The target was the AP complex subunit sigma from Streptophytina.

Target sequence: MIKAVIVMNTQGRPRLTKFYDFQHPDKQQELIRTLYSVLCNRPENVSNFVNVDSIFGPDSQLVYKHYATLYFVFVYDSAENELAMLDLIQVFVETLDKCFKNVCELDIVFNYGKLHTIVDEIIFGGQVLETNSAEVIRAVEAISKLEASSTTNRFVPKSVSSWRR

Starting minibinder sequence: SREARRAALAREIARLVREGKQQHDRFNAEGLENGGVTDAQQREHNAVFREYFQRIKALKRELAAV

Predicted structure:
Amino acid sequence: MIKAVIVMNTQGRPRLTKFYDFQHPDKQQELIRTLYSVLCNRPENVSNFVNVDSIFGPDSQLVYKHYATLYFVFVYDSAENELAMLDLIQVFVETLDKCFKNVCELDIVFNYGKLHTIVDEIIFGGQVLETNSAEVIRAVEAISKLEASSTTNRFVPKSVSSWRR
Amino acid sequence: SREARRAALAREIARLVREGKQQHDRFNAEGLENGGVTDAQQREHNAVFREYFQRIKALKRELAAV
């Protein structure tokens, strides 16, 4: 099972956090700070796999990828294949690049909701749902269409129609 | 038509993913309100998510077959 998905910048500021088991928000921030202190000191020529039992508890592994100004981090248990987790990060980054055309940190900041939607199409309840970037993008587009339809139906009450001025 | 059926399956998958997210948000809100969750509550929530996951995977297989 995947325990957490974290995207943070090179200064340790989180841009996305997903914890698939319940974690109090204060504990989440503590975990993120501790993870950043481990990752920011790692040389570029070492393994992207880190044991994090001391941080996340027993049976906790971490894989990360540094892309542009962002760290992409998955925390998972031994039920997951390590090479499959590294490939999944590549799928995530590839999907973002396709959605935002050379994704940068500002795209993520201004599109936080879409970032969450993309993650939710790849990982559902800590389980890998989809590994094909094209399928993820199509699913995200379907959600956007559904939300626009629902919003239109709910935000045009009879009293609001007078605001067309 | 083939494209119409693909679009309908994609919309249903998207609705189930969104419903699962809403269930997770409710679970987290309840956990905060109660000062945490028990192991039993976490397992029950995980079982609900597994059910959503299986339904979504079945629809994705159907979509791939279109």

Every structure and outcome described here was predicted by computation, not measured in an experiment.

## Step 1: K57R

We began on the binder's second helix with K57R, where the lysine only grazed target L129. The variant ranked about level with the start, which remained the parent sequence. Arginine found no lasting partner, suggesting that this side chain contributed little.

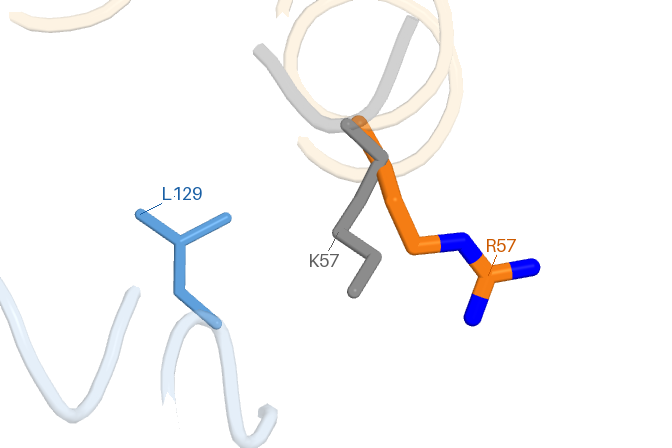
K57R beside target L129, with the old side chain in gray, the new one in orange and the target residue in blue. Dashes in these pictures mark polar contacts in a single prediction; a bond that most other predictions lack is treated as absent in the text.

## Step 2: G31N

G31N added a side chain to a first-helix glycine that brushed target F22. It ranked lower, and the binder could not be placed reliably. Asparagine may have been too large or too polar beside that ring.

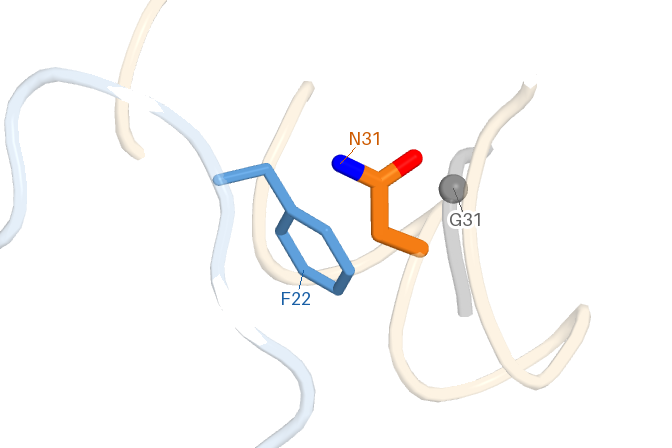
G31N next to target F22.

## Step 3: A14K

Earlier in that helix, A14K replaced an alanine resting against target I143. The ranking hardly moved. Lysine made no stable contact, and binder H24 lost its hydrogen bond to the backbone of target F19. Perhaps in compensation, binder V17 and N46 reached target F124 and M1, respectively.

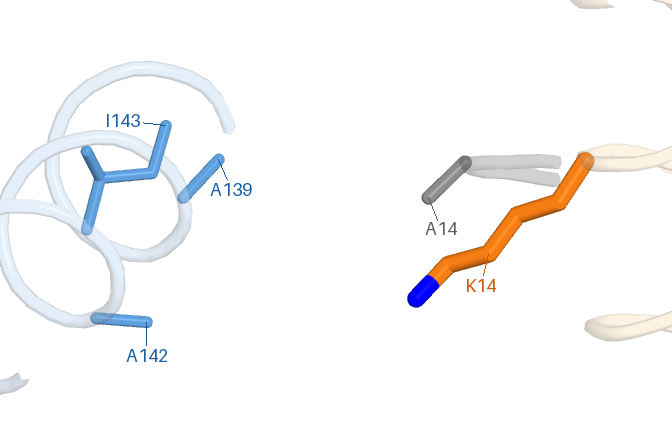
A14K with target A139, A142 and I143.

## Step 4: L63Q

L63Q changed a leucine near the end of the second helix that had no regular partner on the target. It ranked about the same. Glutamine found none either, which probably explained the tolerance.

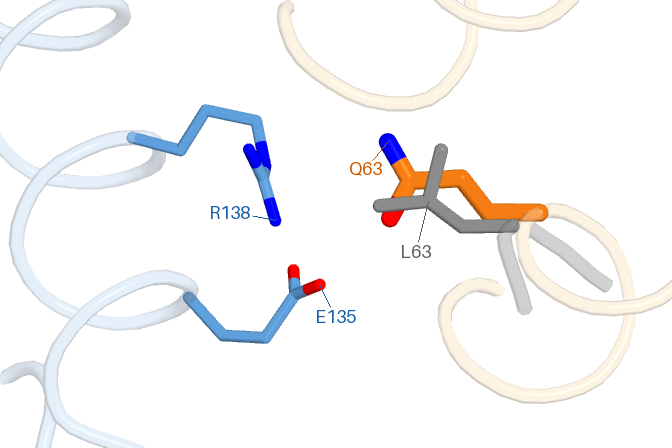
L63Q with target E135 and R138.

## Step 5: V37E

In the loop between the binder's helices, V37E replaced a valine lying against target F22. This variant ranked far lower, with no dependable binding arrangement. A charged carboxylate was probably a poor substitute for a hydrophobic group covering an aromatic ring.

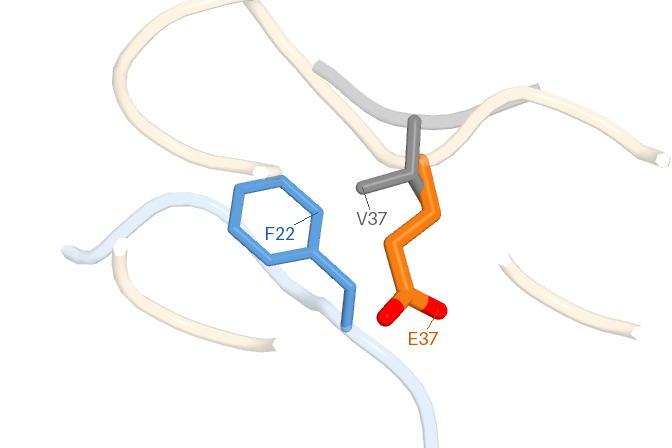
V37E near target F22, with the variant laid onto the parent's pose.

## Step 6: F27I

Target F22 also touched F27 on the binder's first helix, and the next edit was F27I. It ranked lower and left the binder's placement uncertain. Although still hydrophobic, isoleucine may have lacked the reach and flat face of phenylalanine.

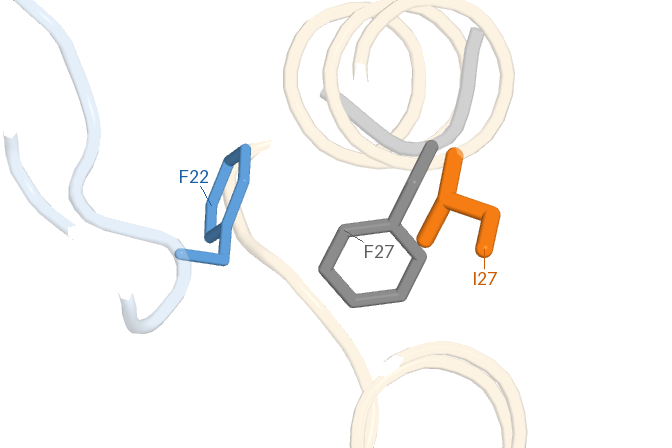
F27I and target F22, overlaid on the parent's pose.

## Step 7: Q42K

Q42K altered a second-helix glutamine that leaned on target D21 and hydrogen-bonded to the backbone of target F22. The result ranked far lower, and no trustworthy complex emerged. A positive charge near aspartate apparently could not replace the amide's hydrogen-bonding geometry.

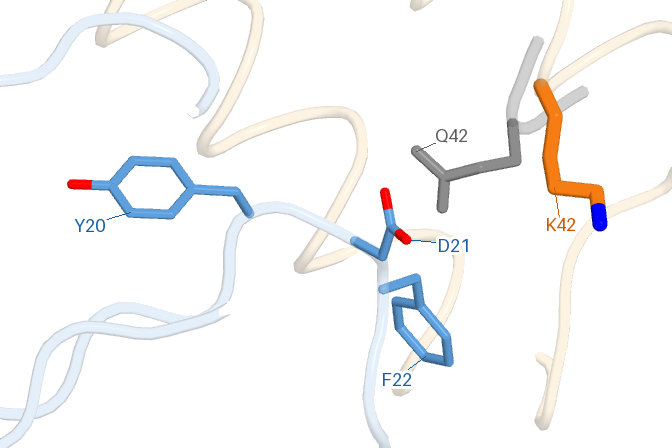
Q42K on the parent's pose, with target Y20, D21 and F22.

## Step 8: K60L

Further along that helix, K60L removed a lysine that lay against target L129 and formed a salt bridge with target E130. Leucine ranked lower, with the docking unresolved. It offered hydrophobic surface but no charge, so losing the ion pair was a plausible cause.

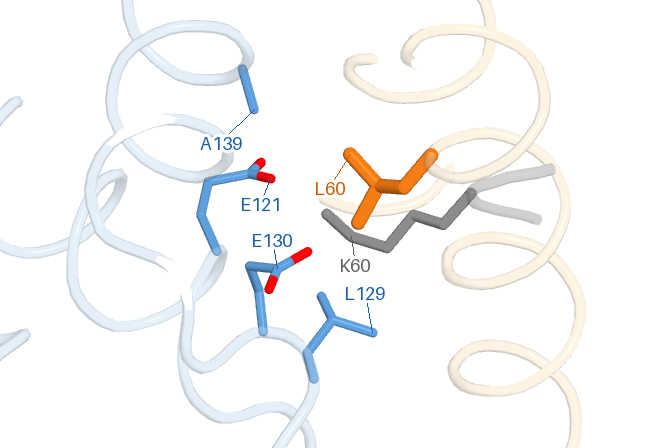
K60L among target E121, L129, E130 and A139.

## Step 9: L32R

Late in the first helix, L32R replaced a leucine touching target F22, H24 and P25. It ranked on a par with the parent sequence. Arginine kept only the proline contact, and binder F53 let go of target V128, so those lost contacts seemed dispensable.

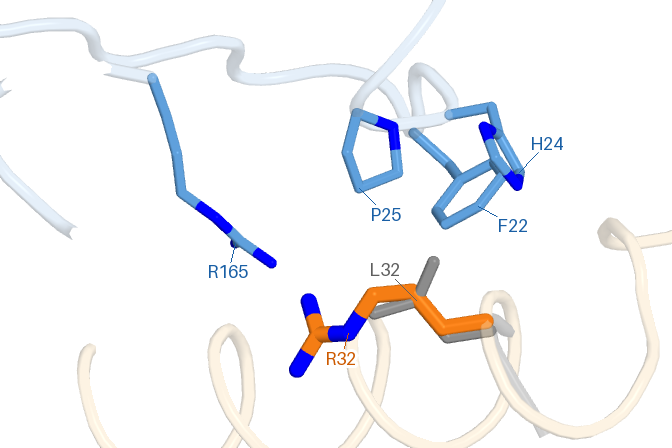
L32R with target F22, H24, P25 and R165.

## Step 10: I56W

I56W enlarged a second-helix residue nestled against target F124 and L129. The variant ranked lower, and its position on the target was unclear. The indole ring was probably too bulky for a space that accommodated isoleucine.

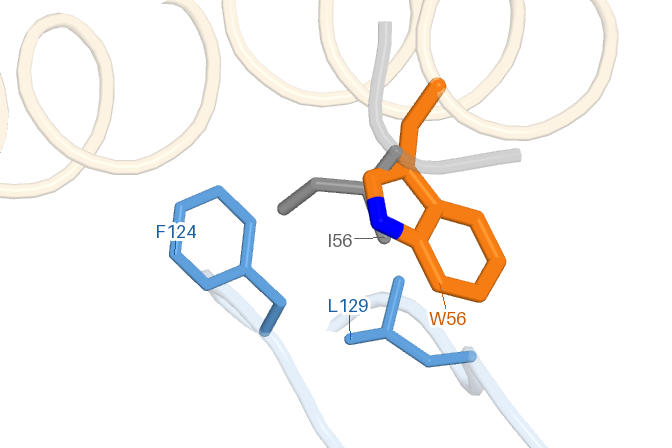
I56W beside target F124 and L129.

## Step 11: R15F

With the starting sequence still the parent, R15F replaced a first-helix arginine that skimmed target L146. It ranked higher and became the parent sequence. Phenylalanine touched that leucine just as lightly, so the contacts did not explain the gain.

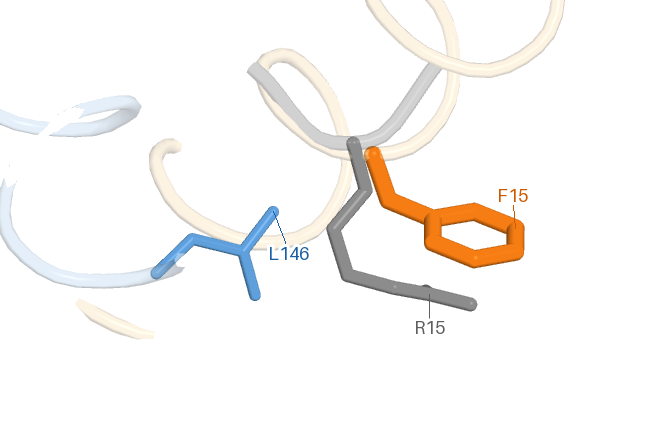
R15F near target L146.

## Step 12: F53A

F53A removed a second-helix ring that contacted target F124, Q127, V128 and L129. This ranked higher, and the edit joined R15F in the parent sequence.

Alanine retained only target Q127. Binder V17, L32 and N46 gained contacts with target F124, F22 and M1, respectively, while binder A14 left target A142 and I143. Binder K21 also no longer sat near the like charge of target K18. Removing the ring may have let the helices settle more comfortably.

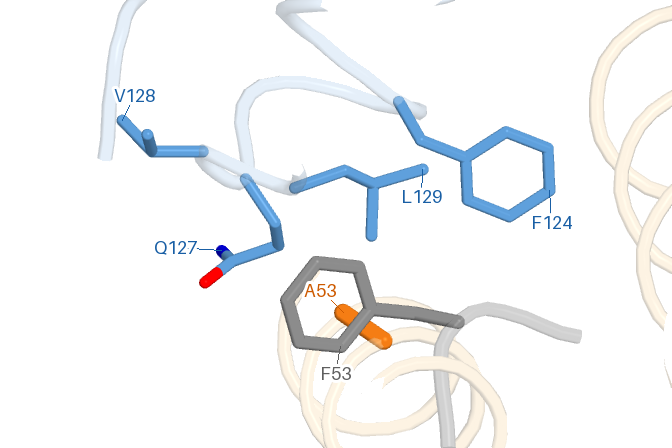
F53A with target F124, Q127, V128 and L129.

## Step 13: G20I

G20I put a branched side chain on a first-helix glycine just within reach of target F124. It ranked far lower than the parent sequence. Isoleucine did press against the ring, but probably occupied room that the target needed to sit close to the helix. An added contact was not necessarily a benefit.

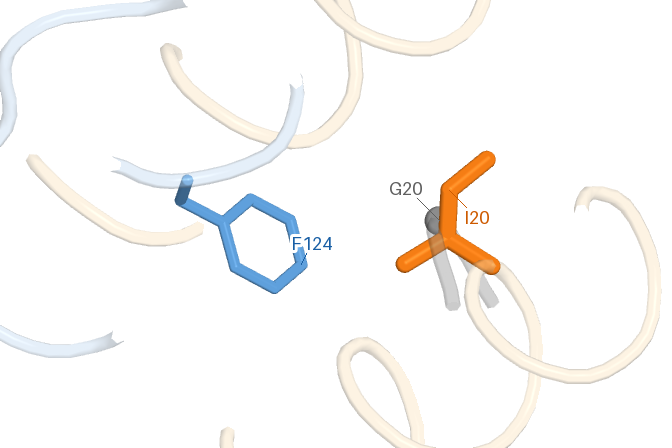
G20I next to target F124.

## Step 14: Q42I

Q42I returned to the glutamine that touched target D21 and bonded to the backbone of target F22. Isoleucine ranked lower. It only brushed target M1 and D21, and the binder shifted, its F27 meeting target D21 and its A53 leaving target Q127. As with lysine, the likely cost was losing the amide's hydrogen bond.

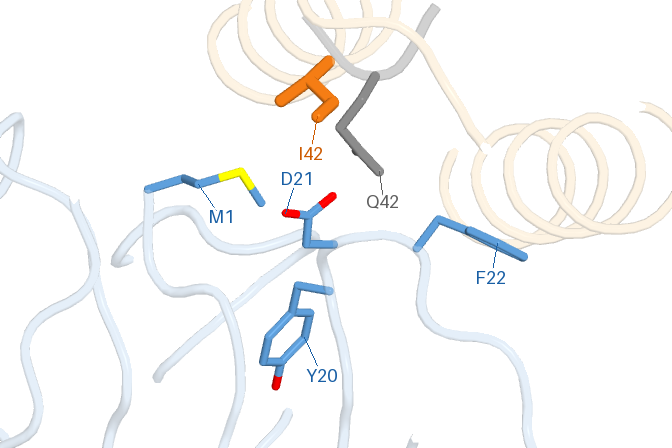
Q42I among target M1, Y20, D21 and F22.

## Step 15: A53L

A53L added bulk where the binder's alanine met target Q127. The variant ranked lower, so alanine stayed. Leucine reached target F124 as well as Q127; binder K60 engaged target L129 and E130, while binder K57 lost target L129. With both leucine and phenylalanine behind alanine, the position appeared to prefer a small residue.

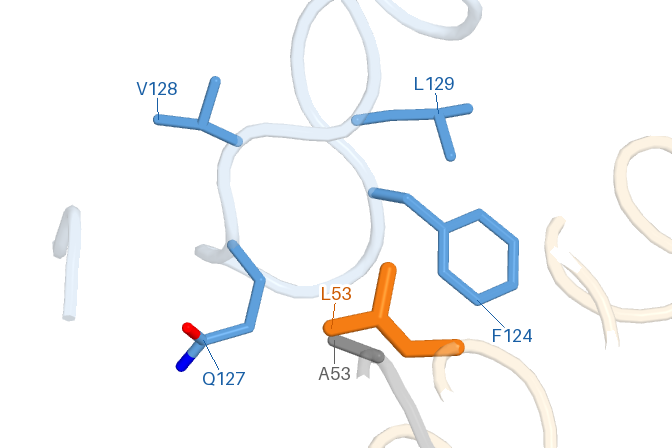
A53L beside target F124, Q127, V128 and L129.

## Step 16: G31A

G31A added a methyl group to the glycine at the edge of target F22. It ranked about equal and was not carried forward. Alanine settled against that ring, while binder F27 and V37 lost touch with it. Binder N46 gained a hydrogen bond to target D21, and binder K60 a salt bridge to target E130. Gains and losses seemingly cancelled.

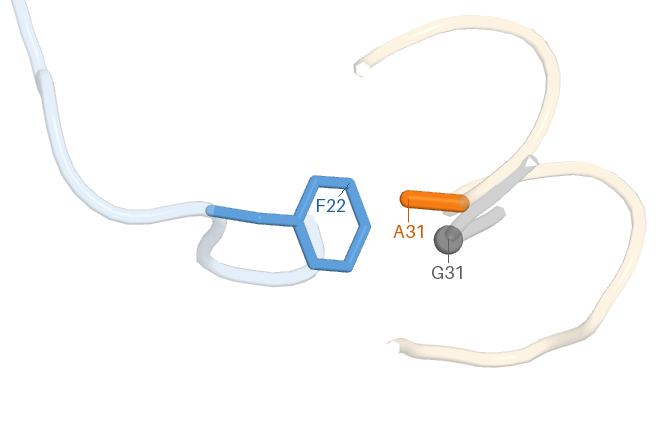
G31A with target F22.

## Step 17: F49Q

Midway along the second helix, F49Q replaced a ring lying across target F124 and G125. This variant ranked far higher and became the parent sequence. Glutamine kept the glycine contact, while binder K21 now lay against target F124. A slimmer, flexible side chain may have left that ring free to meet the lysine's hydrocarbon stem.

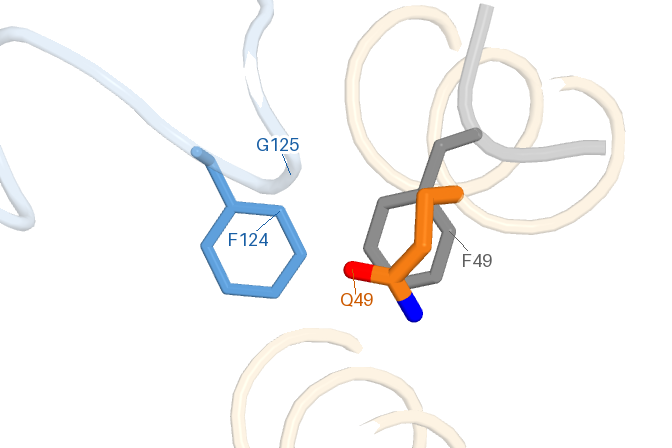
F49Q near target F124 and G125.

## Step 18: Q49T

Q49T exchanged that glutamine, which rested on target G125, for a shorter, branched residue. It ranked lower and was set aside. Threonine touched target F124 and G125. Binder Y52 gained target F124 as binder K21 lost it, and binder F27 lost target F22. Like phenylalanine, threonine may have disturbed the arrangement around target F124; it is also less suited to helices than glutamine.

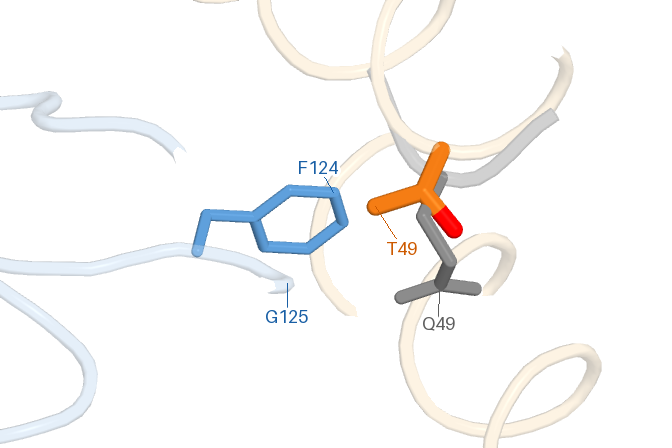
Q49T with target F124 and G125.

## The overall best design

The best design carried R15F/F49Q/F53A. It ranked far higher than the start, and its interface was predicted with confidence.

Final sequence: SREARRAALAREIAFLVREGKQQHDRFNAEGLENGGVTDAQQREHNAVQREYAQRIKALKRELAAV

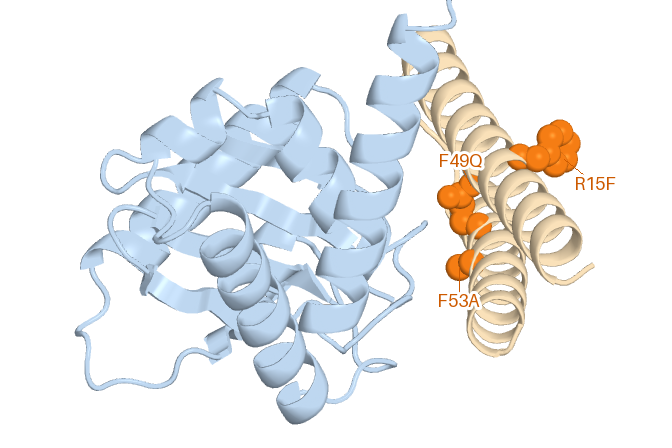
The whole final complex, with the target in pale blue, the binder in pale orange and the R15F/F49Q/F53A side chains as orange spheres.

## What this target wanted from a binder

Around target F22, the predictions favored an aromatic ring at binder position 27, a hydrophobic valine at 37 and a glutamine at 42 to hydrogen-bond with the target backbone. Binder position 31 accepted glycine or alanine.

Around target F124, they favored leaving room. Binder V17, K21 and I56 contacted the ring, with glycine preferred at binder position 20, glutamine at 49 and alanine at 53. Binder lysines 21 and 60 formed salt bridges with target D120 and E121 in the final model. Phenylalanine was favored at binder position 15 for no clear structural reason, while 14, 32, 57 and 63 tolerated the edits tried.

On the binder, the predictions argued against a negative charge at 37, asparagine at 31, threonine or phenylalanine at 49, extra bulk at 20, 53 or 56, and giving up the ring at 27, the amide at 42 or the lysine at 60.